Client: The site I'm looking at includes the serine of an Asp-Ser-Met motif, in a carrier domain-containing protein from Actinomycetes.

The target sequence is: MSATTPAPVASSAPWDPRFEQVLRGALRLLSPGDVLAPDTCLSAAGMDSMSTIDTLMQLEDIYEVTFPDDRLTGETFATPGALWAVLGELRAAG

My starting minibinder is: SFDEIVDRVMAMFKEYLEKIGHYSEEILEEFYEIAKELVEKYIDDVDEEDLDDEEREEKIEIIILIVMRALMYRLKRKLNQ

Predicted complex (target, then binder):
Amino acid sequence: MSATTPAPVASSAPWDPRFEQVLRGALRLLSPGDVLAPDTCLSAAGMDSMSTIDTLMQLEDIYEVTFPDDRLTGETFATPGALWAVLGELRAAG
Amino acid sequence: SFDEIVDRVMAMFKEYLEKIGHYSEEILEEFYEIAKELVEKYIDDVDEEDLDDEEREEKIEIIILIVMRALMYRLKRKLNQ
């Protein structure tokens, strides 16, 4: 029973709230008050190899997409903007 | 090296098994053989090019990501049968 707006920050983000919630769960060094920006360095915010894979599989489940091998790159997972852009391409194709 | 990449993959896979509550030595042994086959598909990209150390490490990290994803989905299929 929740009467509050669940994702007020998402109204100004370029991505929807589910994407941000997944990333914040993987970013152990990001404080709740920090802004998750399109150019935030995910590795500096605490994303490591295991949390990258966990994030990938969560996004594939939520958005019903499959990242092809040639998109599983360091650039794709460098920032939220890069990851969201690839995800958007996969959603449009699917 | 091949052995190093396989060892890194299997260390991560063990952590994943523990996270999802399916740790067993039998699964590790089975997936060790699968991991070797998968790494072998990609190792030529690392060994056959004249790469400096940083470029080589970047390619290794990508290989680990690709292989780990494949192992985790194979495990998911195994557990759903």

How do they fit together?

Consultant: The binder's third helix lies across the target's Ile53, Leu56, Met57, Leu72 and Phe77, reaching the acidic Glu60 and Asp69. Its first helix meets that serine, Ser49, and neighbouring Met50. These structures and all effects on binding are computed estimates, not measurements.

Client: The binder's Leu65 rests against the target's Ile53, Leu72 and Phe77. Does Leu65Glu do anything to binding at all?

Consultant: Yes, it greatly weakens predicted binding. No reliable bound arrangement emerges, probably because a charged carboxylate is costly to bury among greasy side chains.

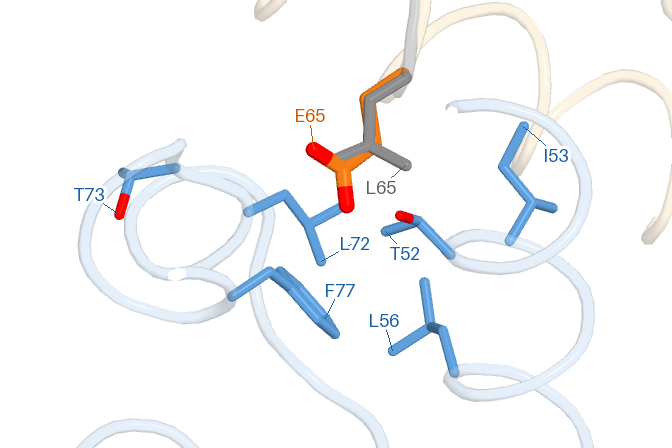
Leu65Glu, overlaid on the earlier pose near the target's Ile53, Leu72 and Phe77, with the old side chain gray, the new one orange and target residues blue. Each close-up shows one of several predicted models, with close polar atoms joined by dashes; only those that persist from model to model count as bonds in the text.

Client: Any binding penalty from Met12Ile, Tyr16Phe and Leu65Tyr together? The originals touch the target's Ser49, its Met50 and that hydrophobic patch, respectively.

Consultant: Yes, a large predicted penalty, and the binder's placement becomes uncertain. Tyrosine may be too bulky for the patch, but the three mutations can't be separated here.

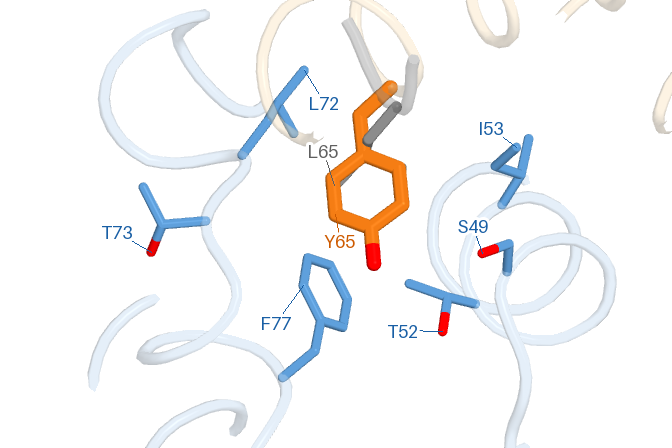
Leu65Tyr, with the target's Ser49, Thr52, Ile53, Leu72 and Phe77.

Client: The binder's Tyr73 lies against the target's Met57 and Glu60, hydrogen bonding to the latter. Does binding survive Tyr73Leu intact?

Consultant: No, it is expected to weaken. Leucine keeps the Met57 contact but loses Glu60, suggesting that tyrosine's reach and hydroxyl both matter.

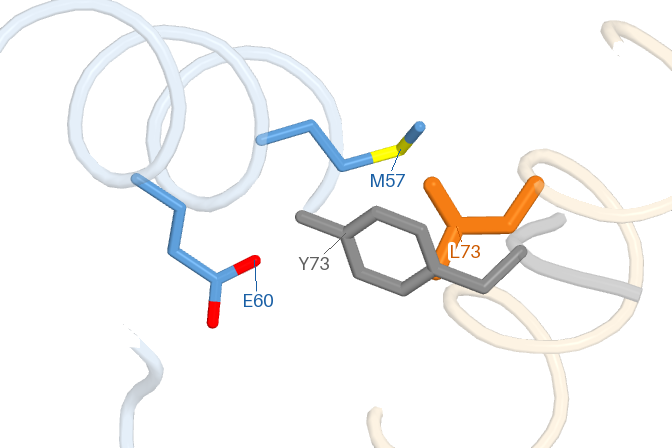
Tyr73Leu, beside the target's Met57 and Glu60.

Client: Rate Arg69Lys as a modification. The binder's arginine touches the target's Leu56, forms salt bridges with Glu60 and Asp69, and hydrogen bonds to the Phe67 backbone.

Consultant: Predicted to be neutral, most likely. Lysine keeps everything except the Asp69 bridge, while the binder's Met72 loses the target's Met50. Those two contacts seem dispensable. Arginine stays.

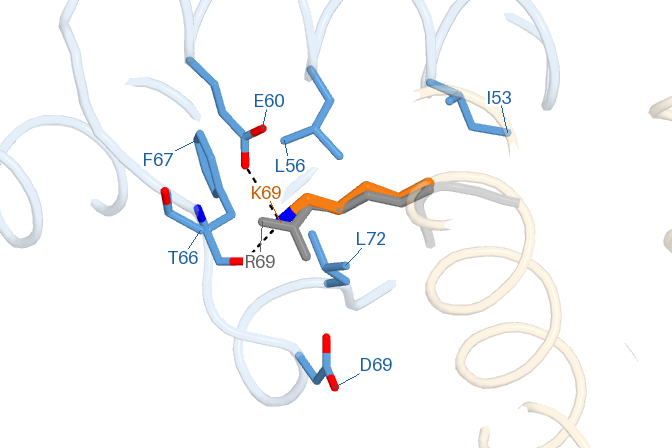
Arg69Lys, among the target's Leu56, Glu60, Phe67 and Asp69.

Client: The binder's Glu15, on the first helix, has no consistent target contact. Your verdict on Glu15Phe: a help, a hindrance, or neither?

Consultant: Neither, really, in the prediction. Phenylalanine finds no lasting partner either, so its extra hydrophobic surface presumably goes unused. We keep the starting design.

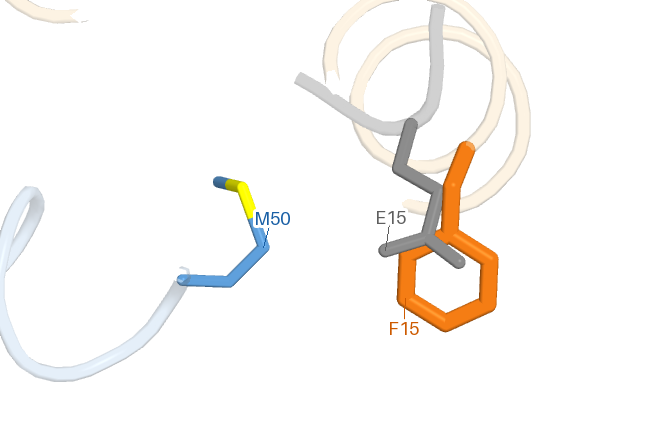
Glu15Phe, with the target's Met50.

Client: Next door, the binder's Tyr16 leans on the target's Met50. Does Tyr16Ile do anything to binding?

Consultant: Yes, it strengthens modelled binding. Isoleucine still touches Met50, and the binder's Glu15 now does too, although its Met72 loses the target's Met50 and Ile53. A smaller hydrophobic side chain may let the first helix settle more comfortably. This becomes the best design so far, and we build on it.

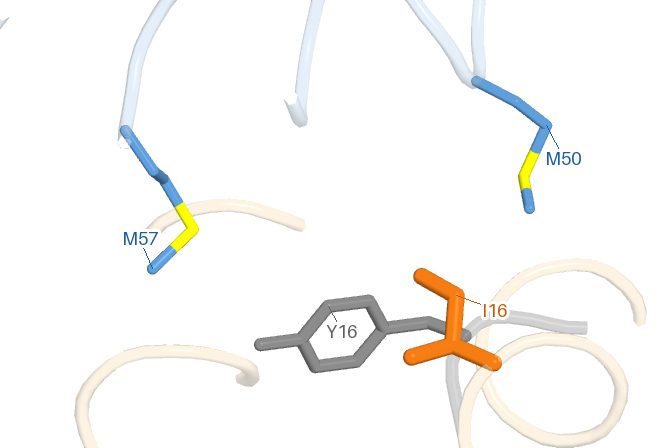
Tyr16Ile, near the target's Met50 and Met57.

Client: That leaves the binder's Met72 against the target's Met57. Any penalty from Met72Tyr?

Consultant: Yes, a predicted penalty. Tyrosine also touches Met57, so the contacts don't explain it. Perhaps flexible methionine fits this surface better than a rigid ring.

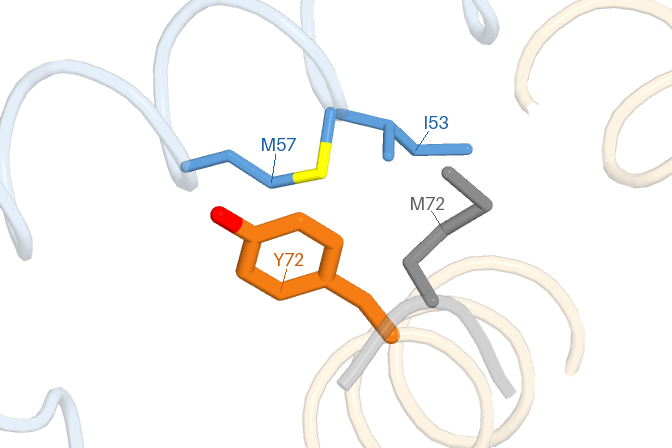
Met72Tyr, with the target's Ile53 and Met57.

Client: The binder's Ile66, on the third helix, sits against the target's Asp69. Does binding survive Ile66Glu intact?

Consultant: No, predicted binding falls sharply, leaving no trustworthy pose. Glutamate would replace a hydrophobic surface with a negative charge beside the target's aspartate, which probably repels it.

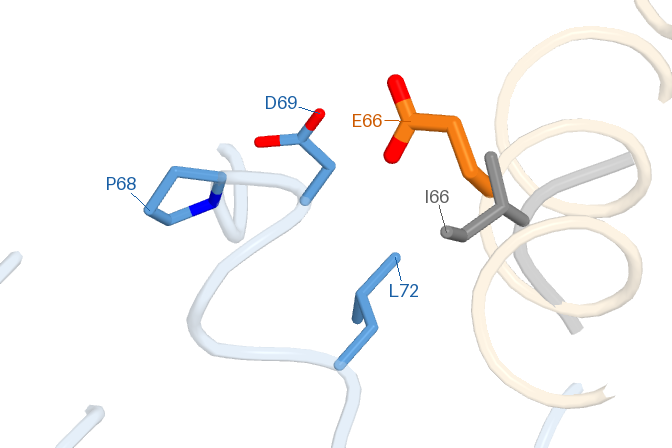
Ile66Glu, near the target's Pro68, Asp69 and Leu72.

Client: Rate Arg69Val. The binder's arginine still engages the target's Leu56, Glu60, Phe67 and Asp69.

Consultant: Very harmful, most likely: the prediction no longer settles on a complex. Valine is short and cannot donate a side-chain hydrogen bond, so it probably leaves Glu60 without a partner that both arginine and lysine supply.

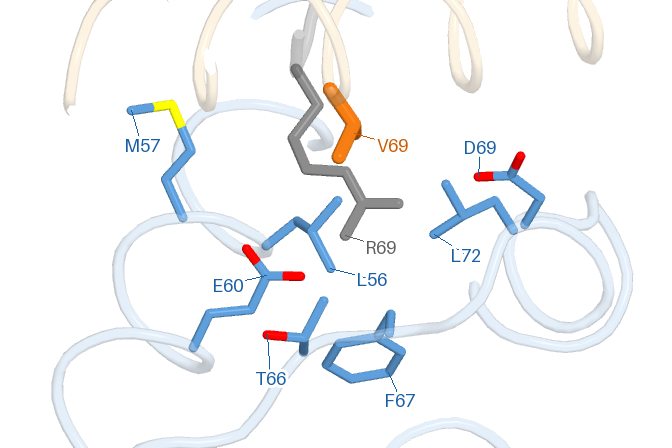
Arg69Val, with the target's Leu56, Glu60, Phe67 and Asp69.

Client: Could you give me your verdict on Tyr73Trp? The binder's tyrosine touches the target's Met57 and hydrogen bonds to Glu60.

Consultant: A predicted hindrance. Tryptophan only grazes the target's Met57 and Thr66, and the hydrogen bond disappears. As with leucine, hydrophobicity seems a poor substitute for a well-placed hydroxyl.

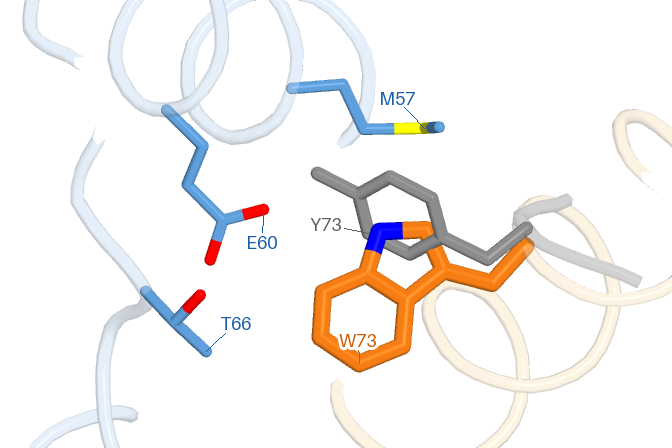
Tyr73Trp, near the target's Met57, Glu60 and Thr66.

Client: Do Met12Phe, Leu65Ile and Arg69Gln together do anything to binding? Currently the methionine touches the target's Ser49 and Met50; the leucine, Thr52, Ile53, Leu56 and Leu72; and the arginine, Leu56, Glu60, Phe67 and Asp69.

Consultant: Yes, they weaken predicted binding severely, and no dependable docking remains. Reshaping two hydrophobic contacts while altering a polar one may be too much, but no single mutation can be blamed.

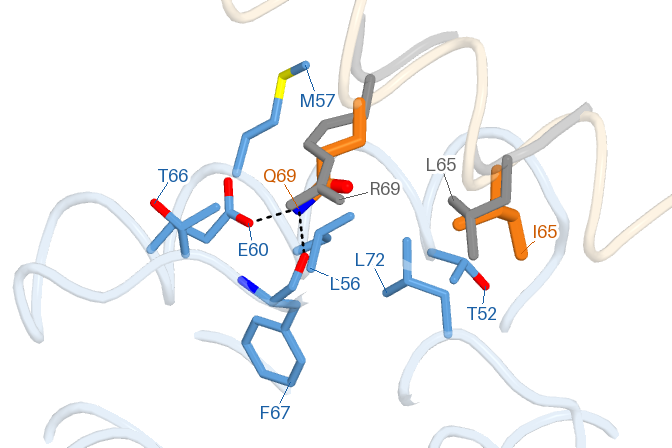
Arg69Gln and Leu65Ile, among the target's Thr52, Leu56, Glu60, Phe67 and Leu72.

Client: Any penalty from Met12Asp, Leu65Met and Ile66Arg? The binder's Met12 and Leu65 start with those same contacts, and its Ile66 touches the target's Asp69.

Consultant: Yes, a computed penalty. Aspartate only brushes the target's Ser49 and Met50, while the new methionine touches Leu72 and Phe77 but misses Thr52, Ile53 and Leu56. Arginine meets the target's Asp69 and Leu72, hydrogen bonding to the Asp69 backbone, and the binder's Met72 regains Ile53. The lost packing may outweigh those gains, though the effects are entangled.

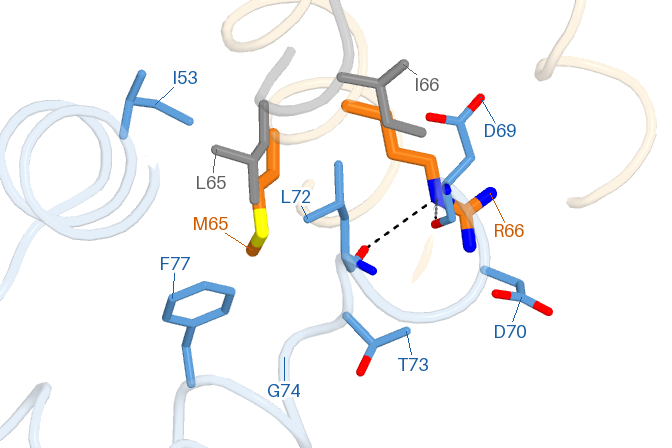
Leu65Met and Ile66Arg, with the target's Ile53, Asp69, Leu72 and Phe77.

Client: Does binding survive Arg69His intact? The binder's arginine has its two salt bridges, plus the contacts with the target's Leu56 and Phe67 backbone.

Consultant: Yes, and predicted binding improves greatly. Histidine gives up both bridges and the backbone bond, but nestles against the target's Leu56, Glu60 and Leu72 and hydrogen bonds to Glu60. The binder's Lys76 also gains a salt bridge to the target's Asp61. A compact ring apparently combines snug packing with the polar partner that valine lacks. The best design so far now carries Tyr16Ile and Arg69His.

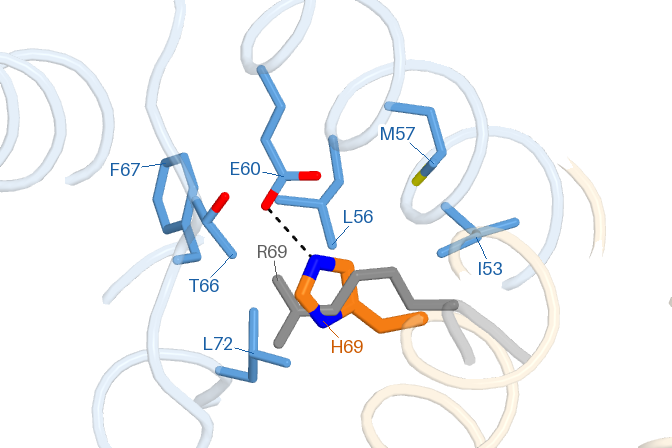
Arg69His, among the target's Leu56, Glu60 and Leu72.

Client: Rate Ile66Leu on that background, where the binder's isoleucine touches the target's Asp69 and Leu72.

Consultant: Neutral, most likely, by the prediction. Leucine keeps both contacts, so exact branching seems unimportant for an uncharged side chain of this size. Isoleucine stays.

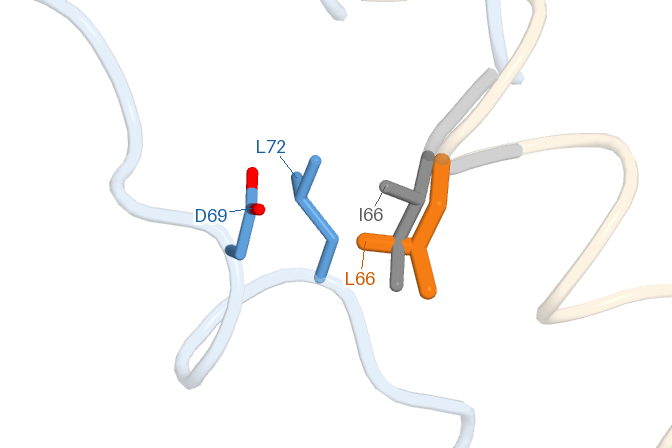
Ile66Leu, beside the target's Asp69 and Leu72.

Client: The binder's Met12 covers the target's Ser49 and Met50. Is Met12Tyr a help, a hindrance, or neither?

Consultant: A hindrance to predicted binding. Tyrosine touches the same pair, so the contacts offer no clear cause. Methionine may simply mould to them better.

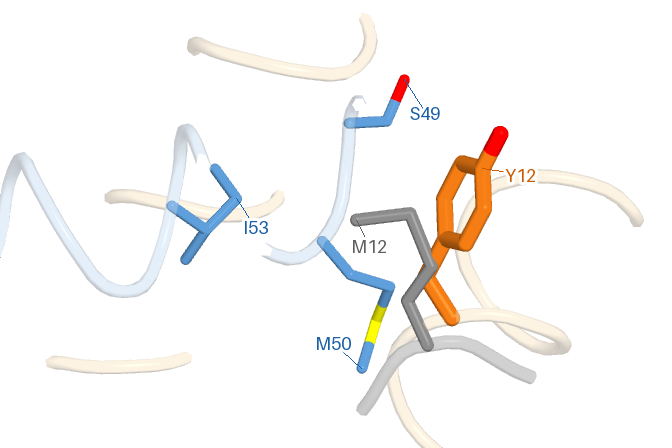
Met12Tyr, with the target's Ser49, Met50 and Ile53.

Client: Does Leu65Tyr by itself do anything? The binder's leucine now sits among the target's Thr52, Ile53, Leu72 and Phe77.

Consultant: Yes, it weakens modelled binding greatly. Tyrosine keeps the first three, but loses Phe77 and reaches Ser49 instead. The binder's Ile62 also loses the target's Thr73. The ring seems too large to seat properly, which could also account for the earlier triple mutant containing it.

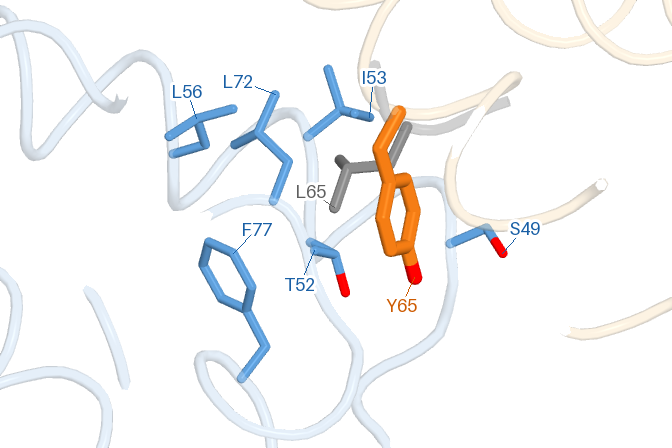
Leu65Tyr, among the target's Ser49, Thr52, Ile53, Leu72 and Phe77.

Client: Any penalty from Leu65Asn, replacing that same leucine and its four contacts?

Consultant: Yes, a heavy predicted penalty. Asparagine hydrogen bonds to the backbone of the target's Leu72 but loses the packing. Although near leucine in size, it is probably too polar for this patch.

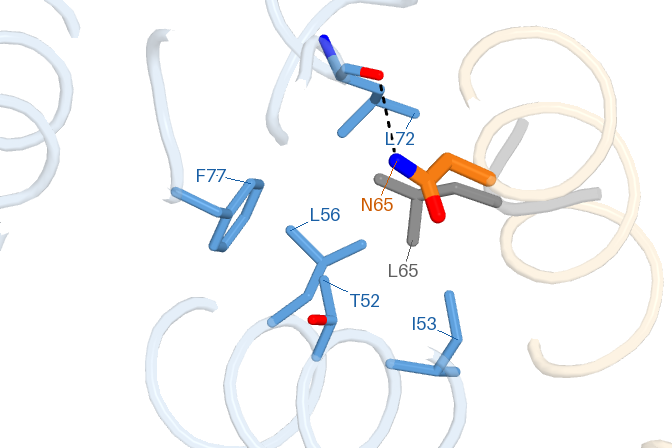
Leu65Asn, with the target's Thr52, Ile53, Leu72 and Phe77.

Client: Does binding survive Glu15Gln, Lys19Arg and Lys76Arg intact? The binder's Glu15 touches the target's Met50, its Lys19 has no regular partner, and its Lys76 pairs with the target's Asp61.

Consultant: Yes, and it is predicted to improve. The binder's Gln15 keeps the Met50 contact, Arg76 keeps the Asp61 bridge, and Arg19 forms a new bridge to the target's Asp54. That pairing and the removal of a negative charge plausibly suit this acidic surface, but the credit belongs to the set. All three are kept.

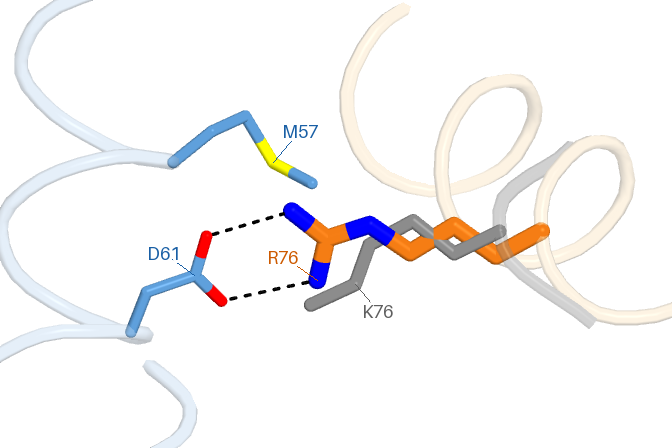
Lys76Arg, near the target's Met57 and Asp61.

Client: Which design is best overall?

Consultant: The one combining Glu15Gln, Tyr16Ile, Lys19Arg, Arg69His and Lys76Arg. Its interface is confidently modelled, and its predicted binding is far better than at the start.

Its sequence is: SFDEIVDRVMAMFKQILERIGHYSEEILEEFYEIAKELVEKYIDDVDEEDLDDEEREEKIEIIILIVMHALMYRLRRKLNQ

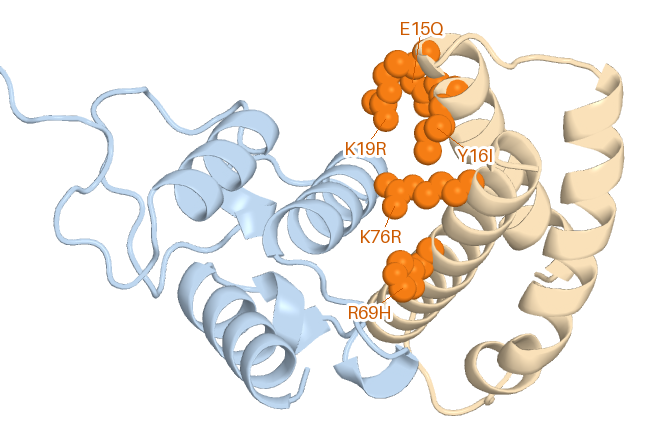
The final complex, with the target pale blue, the binder pale orange and side chains that differ from the start as orange spheres.

Client: So what does this target want from a binder?

Consultant: The predictions favor a closely fitted hydrophobic centre on the third helix: leucine at binder position 65 against the target's Ile53, Leu72 and Phe77, isoleucine or leucine at 66, and methionine at 72. They favor two hydrogen-bonding partners for the target's Glu60, histidine at binder position 69 and tyrosine at 73.

On the first helix, they favor methionine at 12 and isoleucine at 16 around the target's Met50. At the rim, arginines at binder positions 19 and 76 face the target's Asp54 and Asp61, though their support comes only as a set with glutamine at 15.

They disfavor glutamate or asparagine at binder position 65, glutamate at 66, valine at 69, tyrosine at 12, 65 or 72, and leucine or tryptophan in place of the tyrosine at 73.